Side-chain replacements in a minibinder against tRNA-specific adenosine deaminase

The target is a tRNA-specific adenosine deaminase from Hyphomicrobiales, or possibly one domain of it.

Target sequence: MELAMEEAIKAQGAGEVPIGALVVHKDGEVISRAYNLTKTTYDPSAHAEINALRIATSKIENNILKDYDLYVTLEPCLMCTVAITNARIRRLYFGAYANQQNEFTSSESARYLSSQECNHRPDIYGGILEIQNRELIKSFFQSKREG

Starting minibinder, 89 residues: DEEEIDKIQIEIVKIMVKIMDRIHEIRENREAGNTKADKKENKKLKKEIKKLTKELKKKVKKLEKLKKKNGYKFYKYYYLQTFLRPKKV

A model of the two together, with the target as the first chain:
């Protein structure tokens, strides 16, 4: 998780929302690192999770990541949750819960994962360095207000 | 304090991973052939899961107490969602 937070700090330095992600093989090898690039690339789908998935699948030349885990500093939104399941990620680890400020995000993702439309369910583990990840995001929005 | 909350959450995740790994191994053994040796191993795995679940519940209760004391919202449903209520919301 610390490496995912390092990517989140890079996003902050680039003026992006400080969200970082890793794709890690089950043996511990980090295959990809990414951070949020929605503003930099003019791409509203360029979330840290999406970028990390794209890098990992390109490197292994396979769109299936069944022996890989995803680490992300913030609970993934519904779009990224669907992408994670499409890639057949083994385990999802996330830091901060979105429900601290937005209760609808966690409910929608959980509902999708329990639905018949979802063909694959990763093992999901949240709250990893939750306080540190939440403070990083909070400080980013505070600095934006006073510019 | 906040460092202790983060530490306990990591410990809880480690236990949950151990439980889920054993659940997956049980499923694999049943699908691969469900031999007499597989059934014996599954019985051992189920016993380990029960022990780990007991440990998990203790740590979740400790975390709940710590979060409440420090004014944080505790959402224990997330910690138990993957193996207590996997079907419906």
């Amino acid at each position: 998780m610390e490496l995912a937070m390092e990517e989140a700090i890079k996003a902050q330095g680039a003026g992006e929302v400080p969200i970082g992600a890793l794709v890690v093989h089950k043996d511990g090898e980090v295959i990809s690192r990414a951070y949020n690039l929605t503003k930099t690339t003019y791409d509203p789908s360029a979330h840290a999770e999406i970028n990390a998935l794209r890098i990992a699948t390109s490197k292994i030349e396979n769109n299936i990541l069944k022996d890989y885990d995803l680490y992300v500093t913030l609970e993934p939104c519904l779009m990224c949750t669907v992408a994670i399941t499409n890639a057949r990620i083994r385990r999802l680890y996330f830091g901060a819960y979105a429900n601290q400020q937005n209760e609808f995000t966690s409910s929608e993702s959980a509902r999708y994962l329990s639905s018949q439309e979802c063909n694959h369910r990763p093992d999901i583990y949240g709250g990893i360095l939750e306080i540190q990840n939440r403070e990083l995001i909070k400080s980013f929005f505070q600095s934006k207000r006073e510019g | 304090d906040e460092e202790e909350i983060d530490k306990i959450q990591i410990e809880i995740v480690k236990i949950m991973v151990k439980i889920m790994d054993r659940i997956h191994e049980i499923r694999e053994n049943r699908e691969a052939g469900n031999t007499k040796a597989d059934k014996k191993e599954n019985k051992k795995l189920k016993k380990e899961i029960k022990k780990l679940t007991k440990e998990l519940k203790k740590k979740v209760k400790k975390l709940e107490k710590l979060k409440k004391k420090n004014g944080y919202k505790f959402y224990k449903y997330y910690y138990l969602q993957t193996f207590l209520r996997p079907k419906k919301v």

The site spans target strands carrying R91, Y93, D123 and Y125, nearby loops, and the start of a helix at E130 and I131. The binder meets it mainly through helix 1, with further contacts from helices 2 and 3 and the loop between them. Every structure and outcome here is computed, not measured. Each mutant is made from the best design so far, called the parent, and compared with it.

Mutant 1. What would you expect if K76->P were applied to the binder?

Result: Expect roughly unchanged binding. Neither lysine nor proline at this helix 3 position makes steady contact with the target. Proline often disrupts helices, but may be tolerated here because it sits at the start of one. The parent stays.

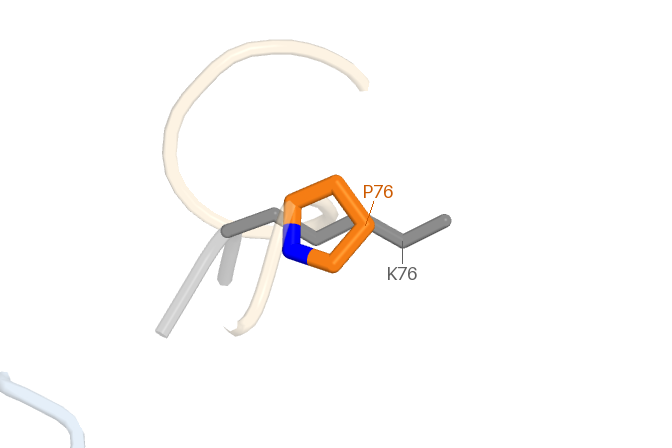
K76->P, with the old side chain gray and the new one orange; target residues, blue in the close-ups, are too distant to be drawn here. These views use one predicted model apiece and draw its polar contacts as dashes; the text goes by what most predictions agree on, which may be fewer bonds.

Mutant 2. Suppose E2->V is introduced. What happens to binding?

Result: Predicted binding stays put. Valine rests against target I131 from the start of helix 1, as glutamate does. The binder shifts, and its D6 trades hydrogen bonds to the backbone of target E130 and I131 for one to Q132. Gains and losses may cancel, and the replacement is not kept.

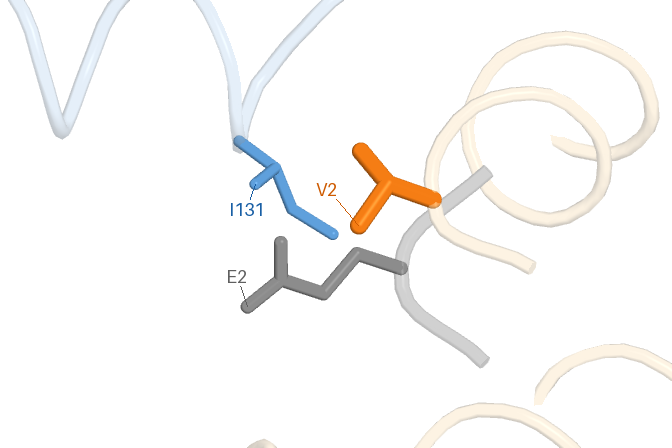
E2->V beside target I131.

Mutant 3. Is there reason to worry about combining V13->H, M20->H and E64->K?

Result: No, together they are predicted to enhance binding. In helix 1, H13 gives up valine's contact with target Y93, stays against Y125 and I128, and adds a hydrogen bond to the G126 backbone. Binder H20 preserves methionine's packing with target D123 and Y125 and adds a hydrogen bond to Y125. Position 64, in helix 2, has no lasting contact either way.

Histidine's ability to pack and hydrogen bond at once plausibly suits this surface, but the binder also shifts, and no single replacement can be credited. All three are carried forward.

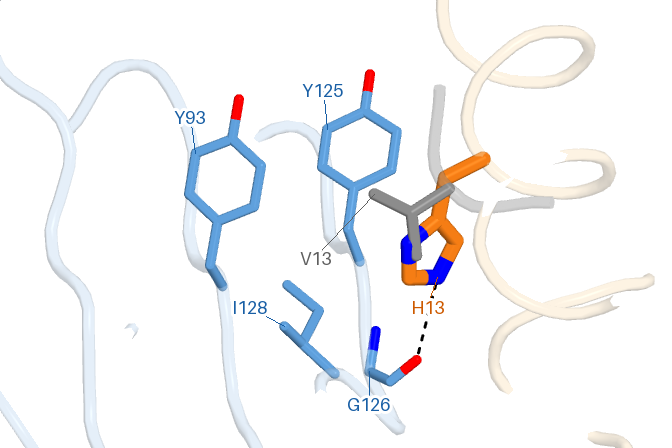
V13->H with target Y93, Y125, G126 and I128.

Mutant 4. What is the expected outcome of V17->E relative to the parent?

Result: Predicted binding is improved. In the parent, this helix 1 valine touches only target Y125. Glutamate retains that contact, forms a salt bridge with target R91 and hydrogen bonds to Y93. The gain probably comes from a carboxylate satisfying two polar partners that valine cannot. This mutant becomes the parent.

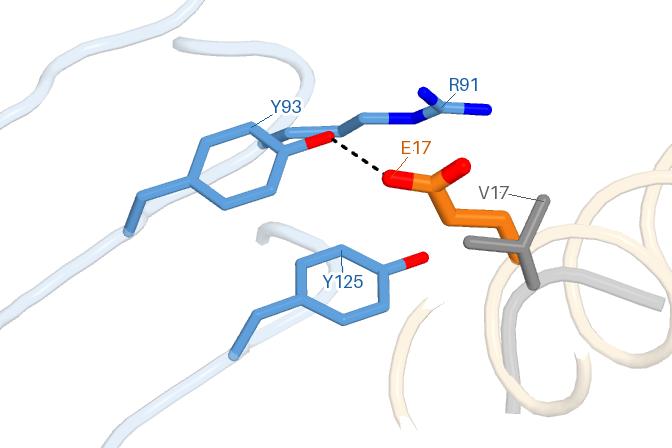
V17->E with target R91, Y93 and Y125.

Mutant 5. What would you expect from E2->N, H13->F and Y72->L together?

Result: Expect weaker binding. N2 still meets target I131. F13 lies against the same residues as histidine but cannot hydrogen bond to the target G126 backbone. In the binder's loop, L72 keeps target I131 and loses R134. The missing hydrogen bond is a plausible cause, although the three effects cannot be separated. The parent stays.

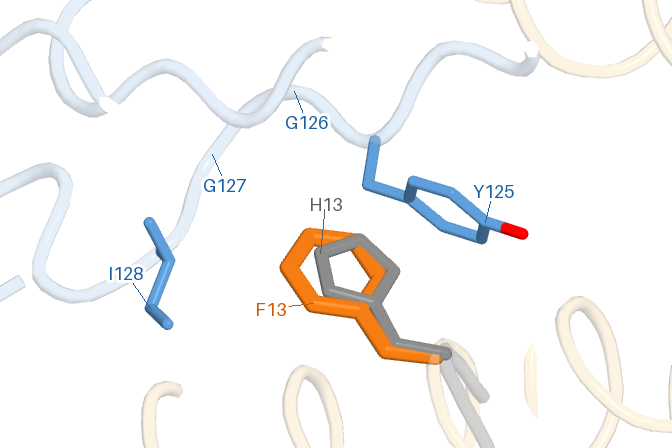
H13->F with target Y125, G126, G127 and I128.

Mutant 6. If Y79->F is introduced, what happens to binding?

Result: Predicted binding decreases sharply. Y79, in helix 3, only grazes target Y97 and G126, yet with phenylalanine the binder can no longer be placed reliably on the target. The hydroxyl is the sole chemical difference and so appears to matter, but these faint contacts do not explain why. Tyrosine is retained.

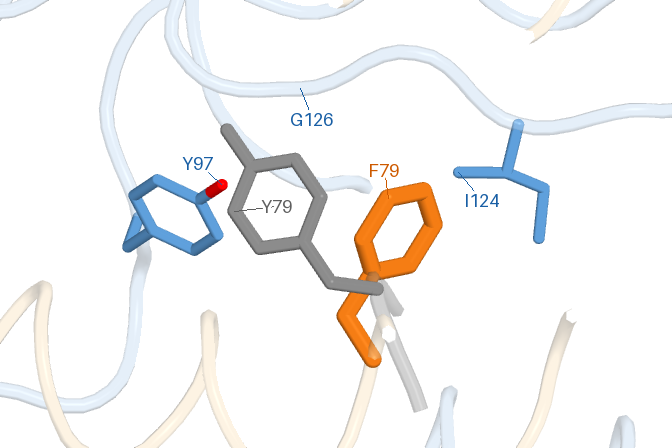
Y79->F laid onto the parent's pose, with target Y97, I124 and G126.

Mutant 7. Should F74->I be a concern?

Result: Yes, binding is predicted to worsen greatly. The backbone of F74, in the binder's loop, hydrogen bonds to target E103, whereas I74 has no stable contact. The binder shifts, and its K73 loses a hydrogen bond to the target Q100 backbone. Isoleucine branches close to the main chain and may favor a different loop shape. It is discarded.

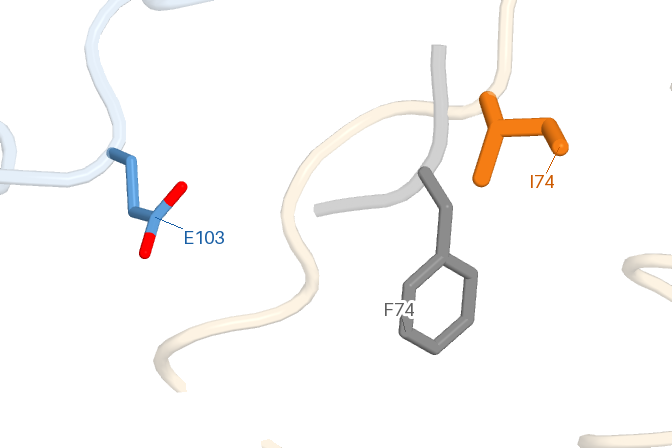
F74->I beside target E103.

Mutant 8. How is K73->L expected to compare with the parent?

Result: Predicted binding is severely impaired. The loop lysine hydrogen bonds to the target Q100 backbone and lies along E103. With leucine, no dependable bound arrangement emerges. A nonpolar side chain may be a poor partner for this polar target loop. The parent stays.

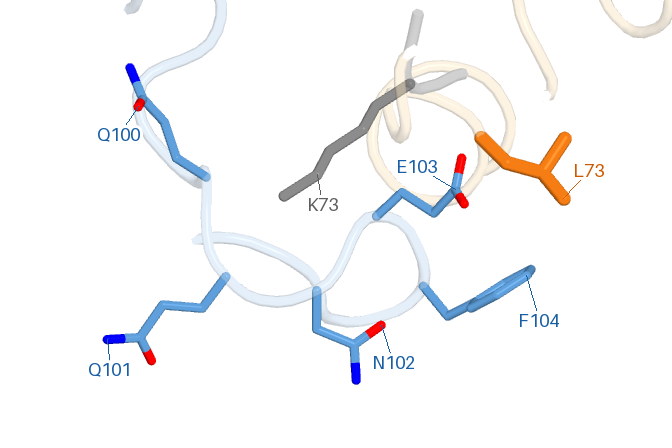
K73->L laid onto the parent's pose, with target Q100 through F104.

Mutant 9. What would you expect if E17->V and H20->M were applied together?

Result: Expect much weaker binding. Restoring these two starting residues removes the groups that bond with target R91, Y93 and Y125, and the binder's placement becomes uncertain. Mutant 4 already favors glutamate over valine. Losing the histidine may add to the damage, though its share is not isolated. Neither replacement is kept.

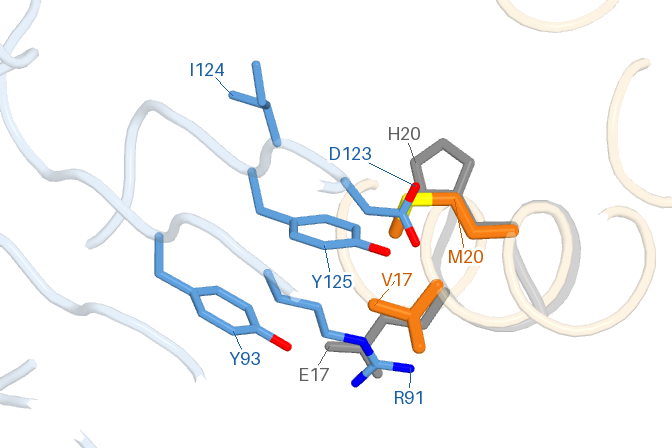
H20->M and E17->V laid onto the parent's pose, with target R91, Y93, D123, I124 and Y125.

Mutant 10. Suppose Y72->V and Y75->H are introduced. What happens to binding?

Result: Predicted binding increases. Both loop residues shrink. V72 keeps target I131 but leaves R134, while H75 keeps target Y97 and a hydrogen bond to the N99 backbone but leaves E103. Nearby, binder Y77 gains hydrogen bonds to target S114 and the A110 backbone. A less bulky loop may let helix 3 settle better, though neither replacement is tested alone. Both are carried forward.

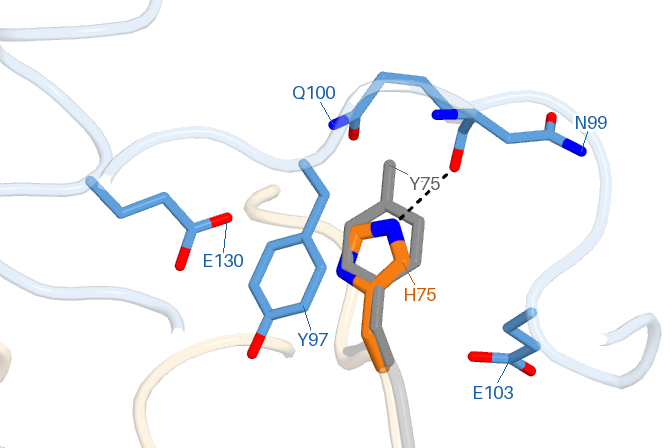
Y75->H with target Y97, N99, Q100, E103 and E130.

Mutant 11. Is there reason to worry about Y77->R?

Result: Yes, binding is predicted to worsen. This helix 3 tyrosine sits against target S106 and A110 and hydrogen bonds to S114 and the A110 backbone. Arginine instead forms a salt bridge with target E75, touches Y97 and hydrogen bonds to S106. Binder R85 also loses its salt bridge with target D123. The new contacts apparently fail to repay those lost, and tyrosine stays.

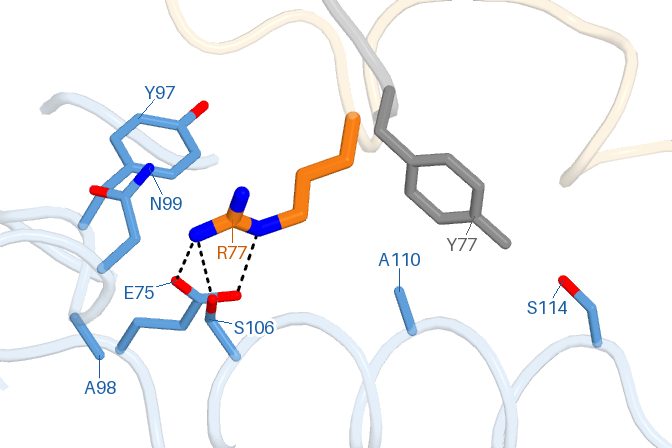
Y77->R with target residues including E75, Y97, S106, A110 and S114.

Mutant 12. What is the expected outcome of P86->A relative to the parent?

Result: Predicted binding is improved. Neither residue touches the target consistently, so contacts do not explain the gain. Alanine favors helices and restores the backbone NH that proline lacks, which may steady this part of helix 3. This mutant becomes the parent.

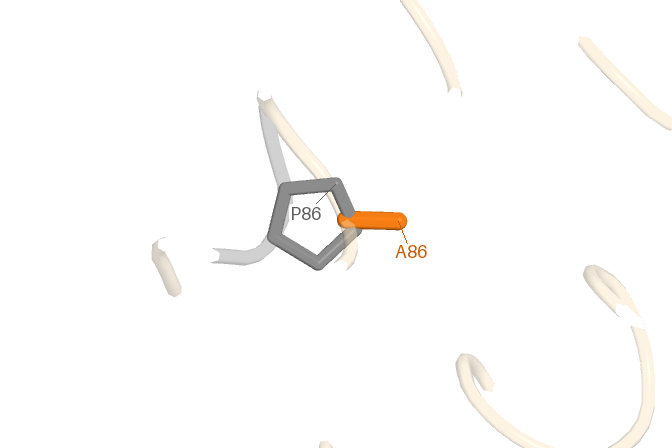
P86->A, with no target residue near enough to be drawn.

Mutant 13. What would you expect from E2->V, H13->F and E17->R together?

Result: Expect weaker binding. V2 maintains contact with target I131, while F13 again forfeits the hydrogen bond to the target G126 backbone. R17 still hydrogen bonds to target Y93, but puts a positive charge beside R91 in place of a salt bridge. Repulsion and the lost backbone bond could both contribute. The parent stays.

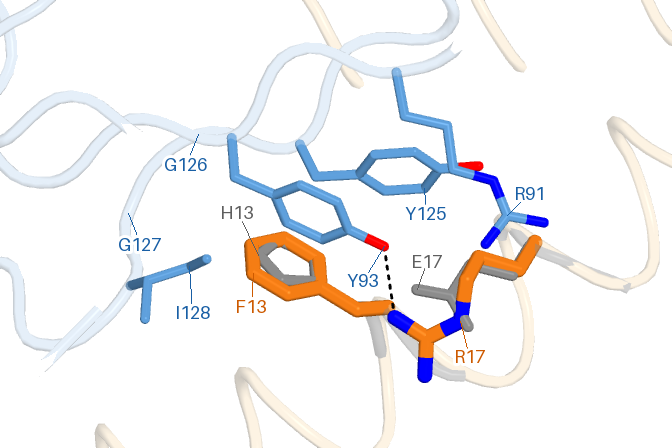
H13->F and E17->R with target R91, Y93 and Y125 through I128.

Mutant 14. If I10->M, K73->L and Q81->D are introduced, what happens to binding?

Result: Predicted binding stays about level. Position 10, in helix 1, has no persistent contact before or after. In this parent, K73 hydrogen bonds to the target Q101 backbone and touches N102. Leucine loses the bond but lies against target Q100, N102 and E103. In helix 3, Q81 only brushes target S114, whereas D81 forms a salt bridge with target R121.

That bridge may offset the loss of lysine, or this parent may tolerate leucine better than the earlier one. None of the three is kept.

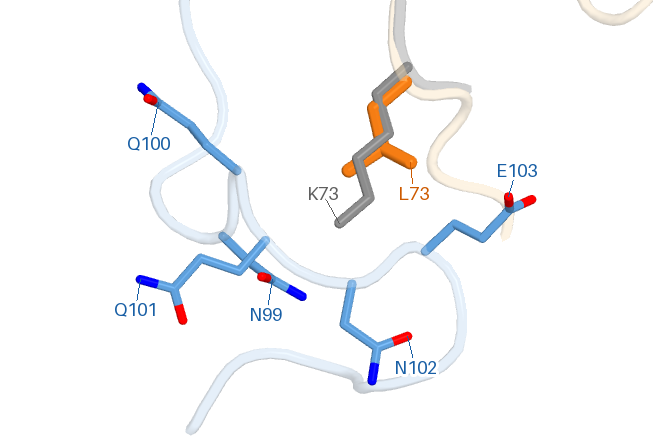
K73->L with target N99 through E103.

Mutant 15. Should K76->P be a concern in the current parent?

Result: No, it is predicted to leave binding much as it is. Lysine now skims target E103, and proline rests against it without evident benefit. The start of helix 3 again seems to accept either residue. The parent stays.

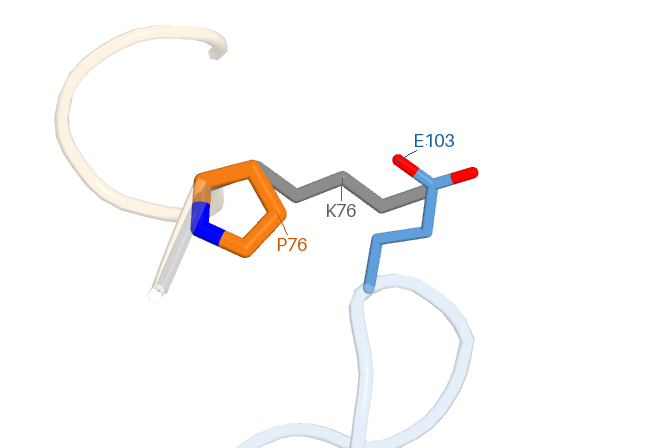
K76->P beside target E103.

Mutant 16. How is E2->V expected to compare with the current parent?

Result: Predicted binding is comparable. Both side chains lean on target I131, as in mutant 2, suggesting that this contact does not depend on charge. Glutamate is retained.

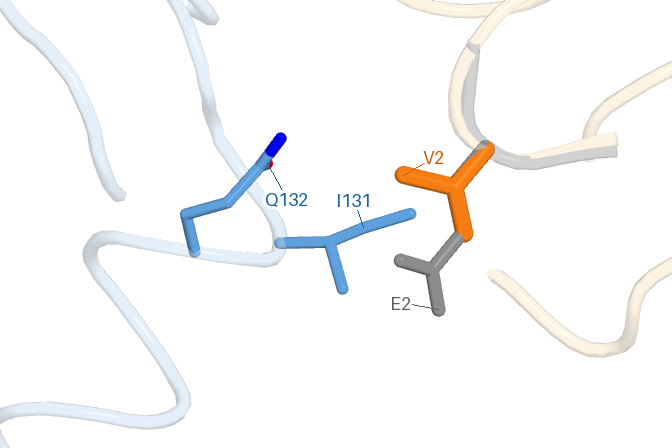
E2->V with target I131 and Q132.

Mutant 17. What would you expect if D6->Y and K73->L were applied together?

Result: Expect much weaker binding. In helix 1, Y6 meets target L129 as aspartate does. L73 spreads along target Q100 through E103 but lacks the hydrogen bond to the Q101 backbone. Binder H13 loses its packing with target G126, and binder V72 leaves target I131, although binder H75 and Q81 gain hydrogen bonds. The loss of lysine, extra bulk at position 6, or both could be responsible. The parent stays.

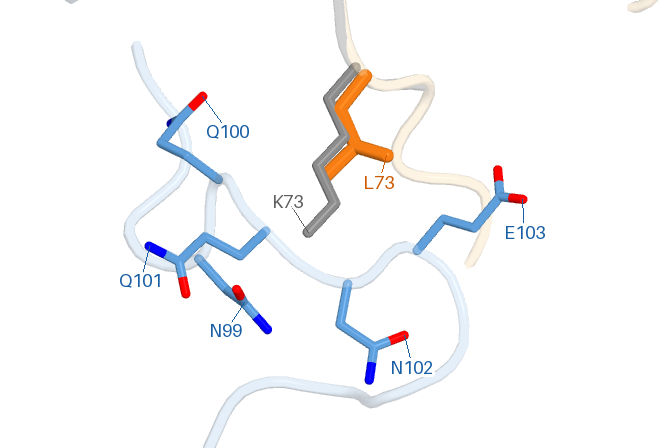
K73->L beside target N99, Q100, Q101, N102 and E103.

The best design overall is mutant 12, which carries V13->H, V17->E, M20->H, E64->K, Y72->V, Y75->H and P86->A. It is predicted to bind far better than the starting design, and its interface is modelled with confidence.

Final sequence: DEEEIDKIQIEIHKIMEKIHDRIHEIRENREAGNTKADKKENKKLKKEIKKLTKELKKKVKKLKKLKKKNGVKFHKYYYLQTFLRAKKV

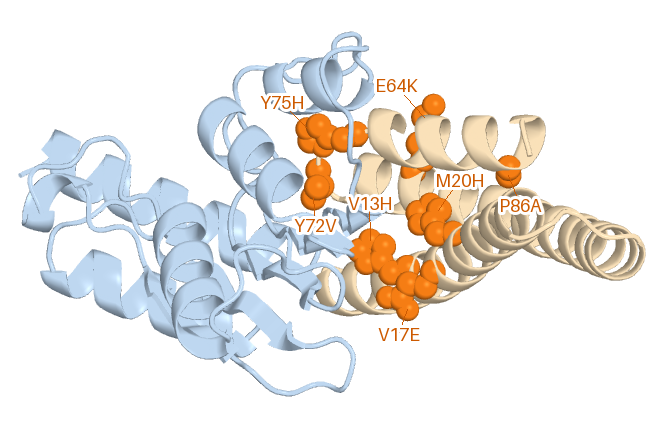
The whole final complex, with the target pale blue, the binder pale orange and the side chains that differ from the start as orange spheres.

What does this target want from a binder?

Along helix 1, the predictions favor side chains that pack around target Y125 while also making polar bonds. The clearest case is glutamate at binder position 17, facing target R91 and Y93. Histidines at binder positions 13 and 20 bond to the target G126 backbone and Y125 respectively, though their support comes only from combined replacements.

In the binder's loop, the predictions favor keeping K73 and F74, with the smaller V72 and H75 as a pair. In helix 3, they favor tyrosine at 77, reaching target A110 and S114, tyrosine over phenylalanine at 79, and alanine over proline at 86. Binder Y78 packs broadly, and binder D21, K67 and R85 form salt bridges with target R91, E130 and D123 respectively, but these four positions are never varied. Valine at binder position 2 and proline at 76 make little predicted difference.

The predictions argue against exchanging hydrogen-bonding side chains for purely nonpolar ones at the heart of the interface, and probably against placing a positive charge beside target R91. They also caution against judging by contacts alone: a new salt bridge can accompany weaker predicted binding, and a residue with only faint contacts can be costly to replace.